Designing a minibinder for a MarR family regulator

How can a small helical protein hold a surface where aromatic rings lie among charged side chains? It has to cover the nonpolar patches while leaving each charge either water or a partner. Here that surface belongs to a MarR family DNA-binding transcriptional regulator from Actinomycetes.

Target sequence: MTDLTQVSSTRERRPFGYWLKHIDGAIEENMSRLFAMDGLNRRGWQVLNTISYGPVTVAELDDTMDAFLSADEPTMRPCIDRFAERGWTSTADDGAVTLTEEGRRAHQRVAEQTGVLRDRMMQCLSPQEYRVLMELLQRIATHLDALAIETPGQQPSAPFPSRESGSTGHSRPQSA

Starting binder, 69 residues long: SLPEEIREALTRLHRRVRRLEARGSGADLALAARIRRHMRDAWQIIVYGNGEESELREILRILRAAERL

Predicted starting complex, target first:
């Protein structure tokens, strides 16, 4: 009967959603120093990393990153404008955003730093444990997506004419 | 490298989509939309991913499939 036993018992009773939120916050905290050295936050890094694979328009970014948009930041355009002001991106006549040489250097610098830190953050898991964790997370996500469609007691709505009327749905957070 | 191959594939697909949309026939627009859907799926892996090699291979697989359309 040790202090460790008491602490373990308390943690074992916390719900699944607590751990997801805690882990996401801890990742953000561990990464924030690296991003701040280049005037970035986590979202800014995600956008810069996406542009590194270019070409991509602001509209494509907004559609793809819809899950990250909020009332305070309803579009990635301010993030893109900041990158352009820093000389990290340029925009073609068709609206496609790409990295400049300076932007590629900044991206590579941050990518190297995040790679080192990412490896350190996962050192508590074996490679096999990591693979199992990823499989379980994906399986839960798929199940929860199916539950949202089958919500008990919900009257079936007429199918909305979104991307499903002519294509598969994509990048909409409401389906998550 | 996988990142370079991905960039090159996206560039080719973007150019092809622009050409199809400029022609503007019903068939051209339908094909462009199919290609854009594949590109969007690839972008989602990029946005949520961490640059892991398995992720890069999946992205490239999707883009190669789009190139065969």

Every structure and binding effect described here is computed, not measured.

Initially, all three binder helices touch target Tyr53, and the second also meets target Glu60, Asp63 and Phe68. Each mutant is made by editing the template, meaning the best binder so far.

1. Trp43 and Ile46, in helix 2, rest against target Thr50 and Tyr53, while loop residue Gly51 grazes that tyrosine. Are histidine in place of Trp43, tyrosine in place of Ile46 and isoleucine in place of Gly51 an improvement or a regression? Neither; predicted binding is on par, and the template stays. The binder sits differently, with His43 brushing target Ala67, Tyr46 against target Phe68 and Ile51 against target Gln46. New contacts may offset those lost.

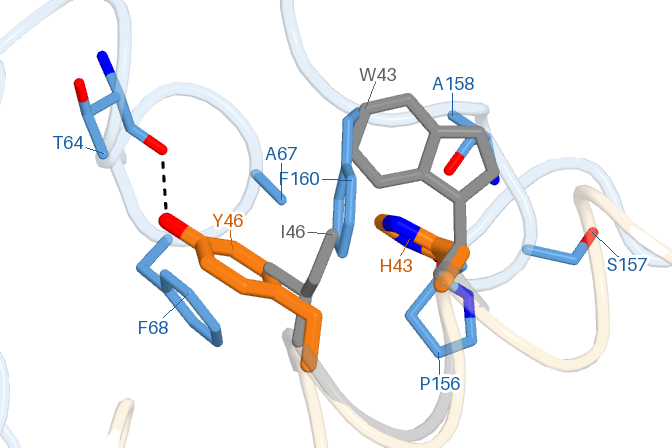
Histidine in place of Trp43 and tyrosine in place of Ile46 near target Ala67 and Phe68, overlaid in the new pose, with old side chains gray, new ones orange and target residues blue. In every panel, a dashed line is a polar contact in that particular model; only those that persist from model to model count as bonds in the text.

2. Pro3, in helix 1, grazes target Tyr53; Trp43 also covers target Val56 and Thr64, and Gln44 brushes the latter. Do phenylalanine in place of Pro3, isoleucine in place of Trp43 and asparagine in place of Gln44 favor or disfavor binding? They are predicted to do neither and are dropped. In a different pose, Phe3 covers target Thr50 and Tyr53, Ile43 meets target Phe68, and Asn44 hydrogen-bonds to target Arg42. The new ring may take over some of tryptophan's work.

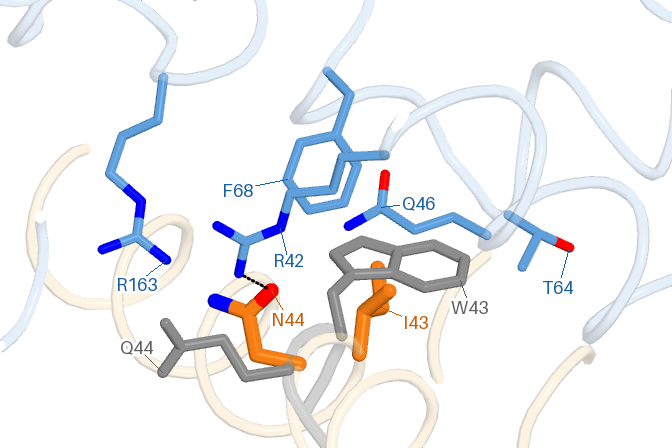
Isoleucine in place of Trp43 and asparagine in place of Gln44 near target Arg42 and Phe68, overlaid in the new pose.

3. Ile46 lies against target Thr50 and Tyr53. Does threonine in place of Ile46 improve, impair or maintain binding? It likely maintains predicted binding, so the template stands. The pose differs, but Thr46 still meets target Tyr53, suggesting that a smaller branched side chain can serve.

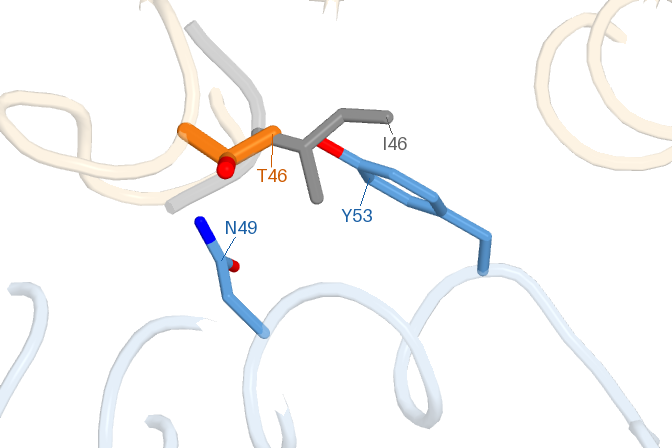
Threonine in place of Ile46 near target Asn49 and Tyr53, overlaid in the new pose.

4. Arg7, in helix 1, leans on target Tyr53. Would lysine in place of Arg7 make a stronger or a weaker candidate? Weaker, the prediction suggests, and Arg7 stays. No reliable pose emerges. Since the charge is unchanged, arginine's flat guanidinium group may be what suits the ring.

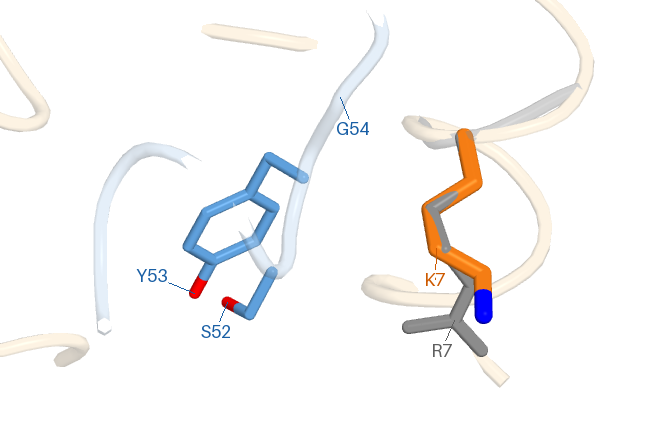
Lysine in place of Arg7 near target Ser52 and Tyr53, laid onto the template's pose.

5. Arg40, in helix 2, forms a salt bridge with target Asp63. Which way does binding move with methionine in place of Arg40? Downward, as computed, so the edit is discarded. The mutant cannot be placed with confidence, but losing the charge pair is a plausible cause.

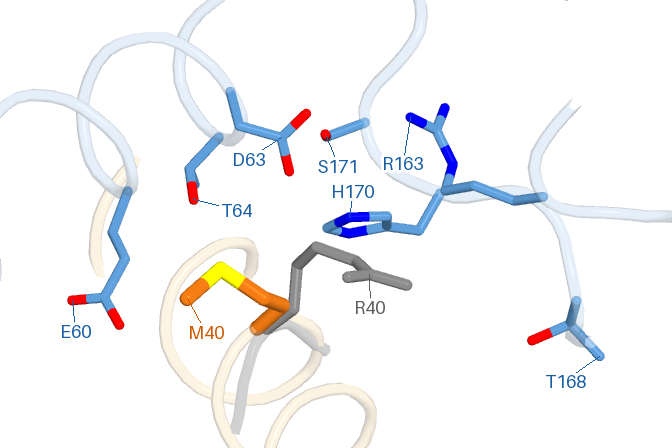
Methionine in place of Arg40 near target Glu60 and Asp63, laid onto the template's pose.

6. Asn50, in the loop after helix 2, touches target Arg118 and hydrogen-bonds to it through the binder's backbone. Would aspartate in place of Asn50 loosen the grip? No, the predicted grip tightens greatly, and this mutant becomes the template. Asp50 forms a salt bridge with target Arg118, while binder Arg40 settles against target Asp63 and binder Tyr48 hydrogen-bonds to the backbone of target Thr64. The gain may reflect this wider settling as well as the new charge pair.

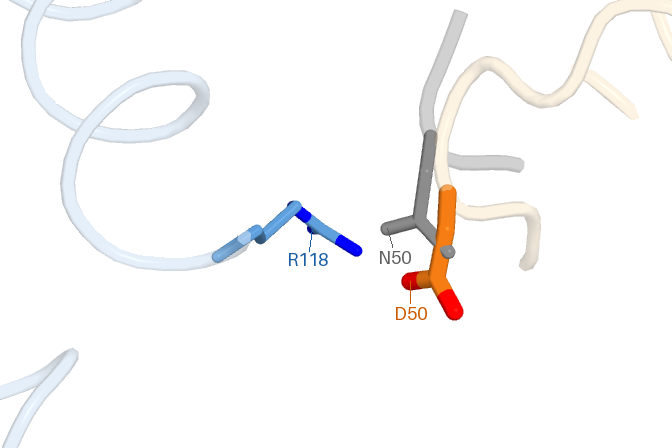
Aspartate in place of Asn50 beside target Arg118.

7. Arg40 pairs with target Asp63, Asp50 pairs with target Arg118, and Val47 in helix 2 nestles against target Thr50, Thr64 and Met65. Are serine in place of Arg40, lysine in place of Val47 and leucine in place of Asp50 an improvement or a regression? A large predicted regression, and none is kept. In a different pose, Ser40 has no lasting partner, Lys47 pairs with target Glu28, and Leu50 lies against target Gly115 and Arg118. Losing the original salt bridges probably hurts, though no single edit can be blamed.

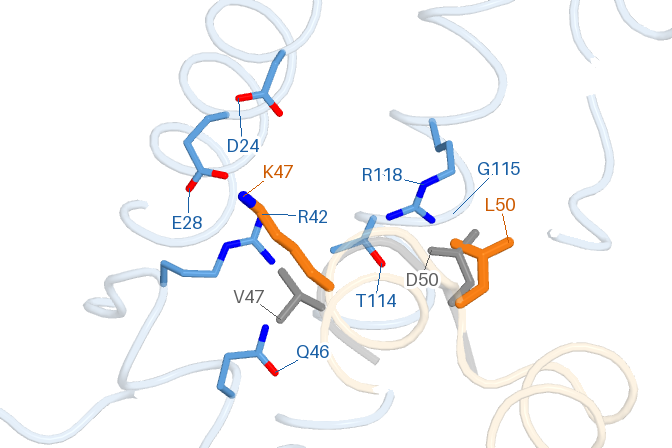
Lysine in place of Val47 and leucine in place of Asp50 near target Glu28 and Arg118, overlaid in the new pose.

8. In helix 1, Leu10 touches target Tyr53 and Arg18 skims target Thr57 and Asp94; loop residue Glu52 has no regular partner. Do phenylalanine in place of Leu10, glutamine in place of Arg18 and arginine in place of Glu52 favor or disfavor binding? They favor predicted binding, and all three enter the template. Phe10 rests on target Tyr53, while Gln18 and Arg52 only brush target Asp94 and Tyr130, respectively. Contact between aromatic rings may help, but its share cannot be separated.

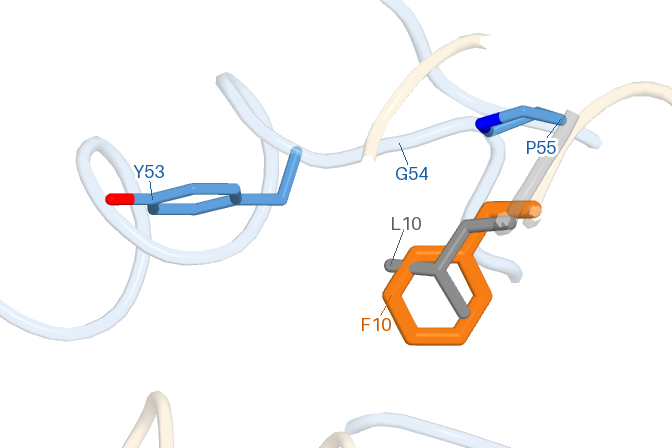
Phenylalanine in place of Leu10 near target Tyr53 and Pro55.

9. Trp43 covers target Thr50, Tyr53, Val56 and Thr64. Does arginine in place of Trp43 improve, impair or maintain binding? It is expected to improve binding, giving a new template. As the pose shifts, Arg43 keeps most of that packing, hydrogen-bonds to the backbone of target Pro55 and forms a salt bridge with target Glu60. Binder Gln18 also gains a hydrogen bond to target Asp94. Arginine's hydrocarbon stem and charged tip seem to suit a nonpolar patch with an acidic edge.

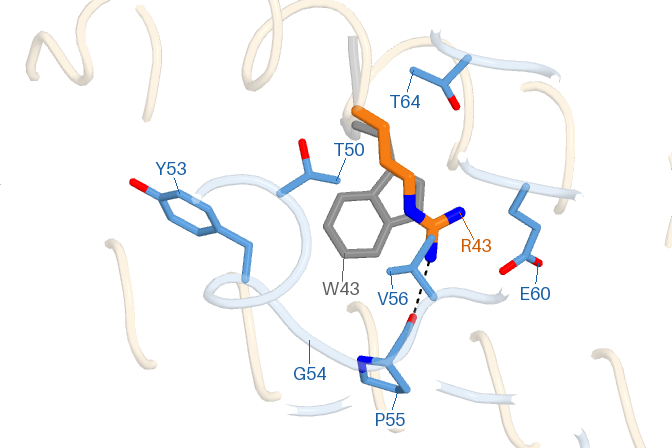
Arginine in place of Trp43 among target Thr50, Pro55, Val56, Glu60 and Thr64.

10. In helix 2, Arg36 pairs with target Glu60, and Arg40 with target Asp63 and Asp66; Glu55, in helix 3, makes no lasting contact. Would isoleucine in place of Arg36, methionine in place of Arg40 and phenylalanine in place of Glu55 make a stronger or a weaker candidate? Far weaker, by prediction, so the template stays. The pose shifts, Met40 merely skims target Asp63 and Thr64, and neither Ile36 nor Phe55 finds a steady partner. The lost salt bridges are the likely cost.

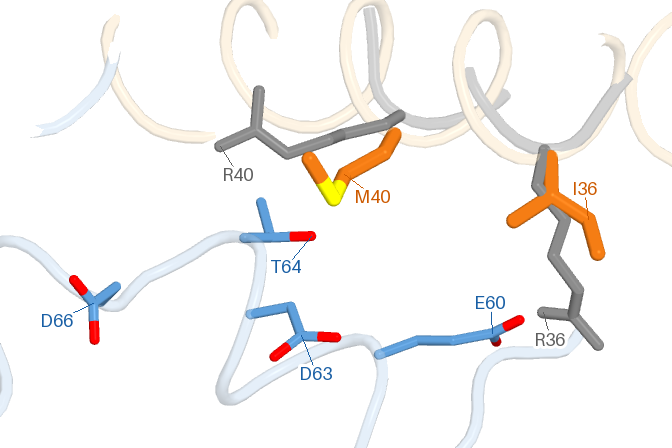
Isoleucine in place of Arg36 and methionine in place of Arg40 near target Glu60, Asp63 and Asp66.

11. Pro3 only just reaches target Tyr53. Which way does binding move with glutamine in place of Pro3? Nowhere; the prediction stays flat, and proline remains. Gln3 lies more fully against the tyrosine, but extra contact with an already well-covered ring apparently adds little.

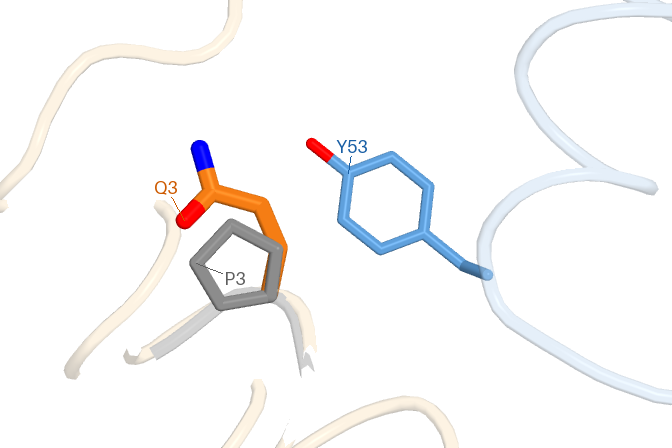
Glutamine in place of Pro3 beside target Tyr53.

12. Arg43 combines packing with polar bonds to target Pro55 and Glu60. Would isoleucine in place of Arg43 loosen the grip? Yes, the modelled grip loosens sharply, and arginine stays. Ile43 touches target Val56, Glu60 and Thr64 without those bonds. The binder shifts, its Phe10 leaving target Tyr53 and its His14 and Gln18 losing hydrogen bonds to target Asp94. Arginine probably anchors this pose; mutant 2 tolerates isoleucine, but with other edits, another pose and tryptophan as the comparison.

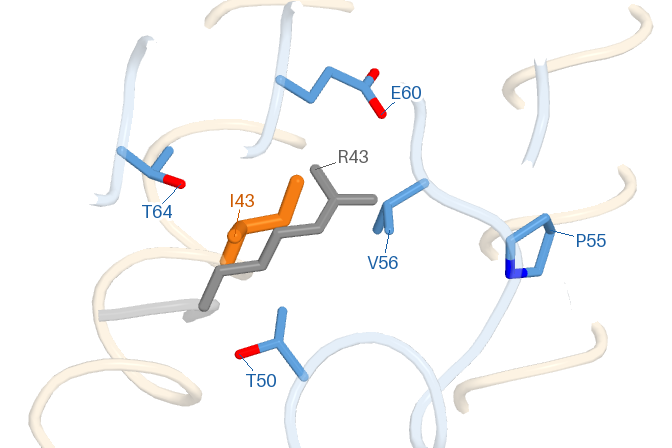
Isoleucine in place of Arg43 near target Val56, Glu60 and Thr64.

13. His14, in helix 1, rests on target Pro55 and hydrogen-bonds to target Asp94. Is phenylalanine in place of His14 an improvement or a regression? Neither; computed binding is level, and histidine is retained. Phe14 contacts target Pro55, Thr57 and Ala96, so broader packing may repay the lost hydrogen bond.

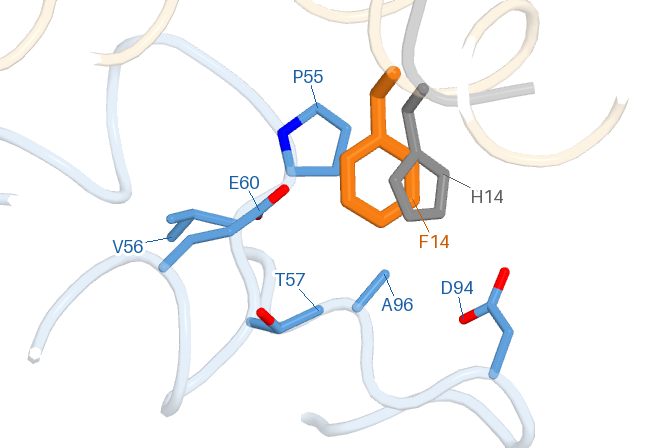
Phenylalanine in place of His14 near target Pro55, Thr57, Asp94 and Ala96.

14. Asp50 holds a salt bridge with target Arg118. Does glycine in place of Asp50 favor or disfavor binding? Neither, as modelled, and aspartate stays. Gly50 hydrogen-bonds to that arginine through its backbone, and binder Tyr48 gains contact with target Pro173. The salt bridge thus seems dispensable in this template, and contacts alone do not fully explain aspartate's earlier advantage over asparagine.

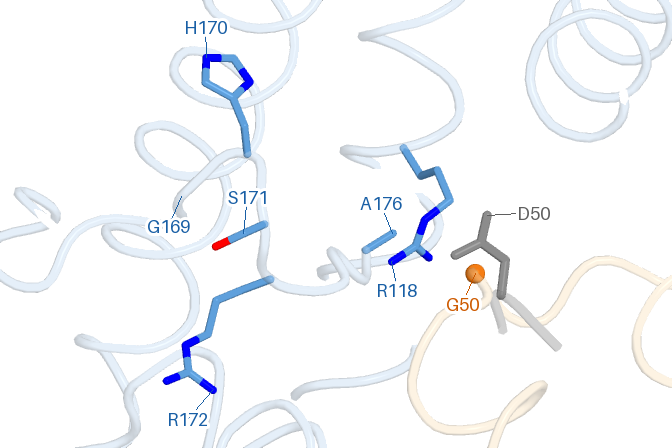
Glycine in place of Asp50 near target Arg118.

15. Phe10 touches target Tyr53, Arg43 pairs with target Glu60, and Ile45, in helix 2, has no consistent partner. Do methionine in place of Phe10, aspartate in place of Arg43 and methionine in place of Ile45 improve, impair or maintain binding? They are predicted to impair it severely and are dropped. There is no dependable pose to inspect. Repulsion between Asp43 and target Glu60 is plausible, though either methionine could contribute.

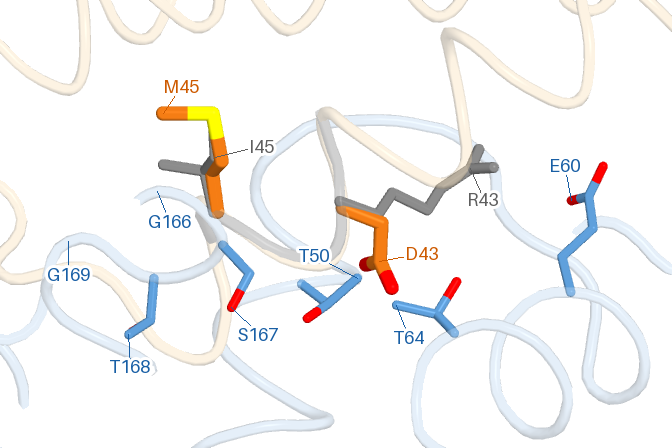
Aspartate in place of Arg43 and methionine in place of Ile45, with target Thr50, Glu60 and Thr64, laid onto the template's pose.

16. Ile6, in helix 1, sits against target Tyr53. Would methionine in place of Ile6 make a stronger or a weaker candidate? Neither; it is predicted to be equivalent, and the template stands. Met6 keeps the contact, suggesting that either nonpolar side chain serves. Binder Pro3 and Arg7 gain packing against target Tyr53 and Ser52, respectively, without evident benefit.

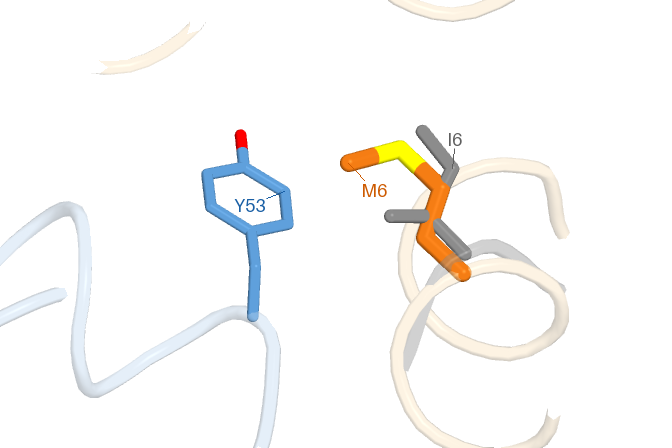
Methionine in place of Ile6 beside target Tyr53.

The best design overall is mutant 9, which carries Phe10, Gln18, Arg43, Asp50 and Arg52. It is predicted to bind far better than the starting binder, with a confidently modelled interface.

Final sequence: SLPEEIREAFTRLHRRVQRLEARGSGADLALAARIRRHMRDARQIIVYGDGRESELREILRILRAAERL

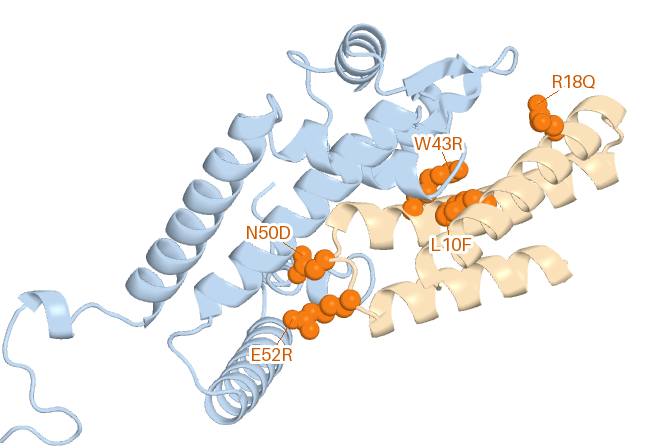
The final complex, with the target pale blue, the binder pale orange and side chains that differ from the start as orange spheres.

What does this target want from a binder? The predictions favor arginines along helix 2, facing target Glu60, Asp63 and Asp66. The case is clearest for binder Arg40 and for Arg43, whose stem packs while its tip pairs; Arg36 is never edited alone. They also favor surrounding target Tyr53 with binder Arg7 and nonpolar side chains at positions 6, 10, 46 and 56, although threonine is tolerated at 46. Binder Val47 and Tyr48 extend the packing to target Met65 and Phe68. Binder position 50 accepts aspartate or glycine, and position 14 histidine or phenylalanine. The predictions argue against lysine at position 7 and, above all, against trading the arginines at 40 and 43 for uncharged or acidic side chains.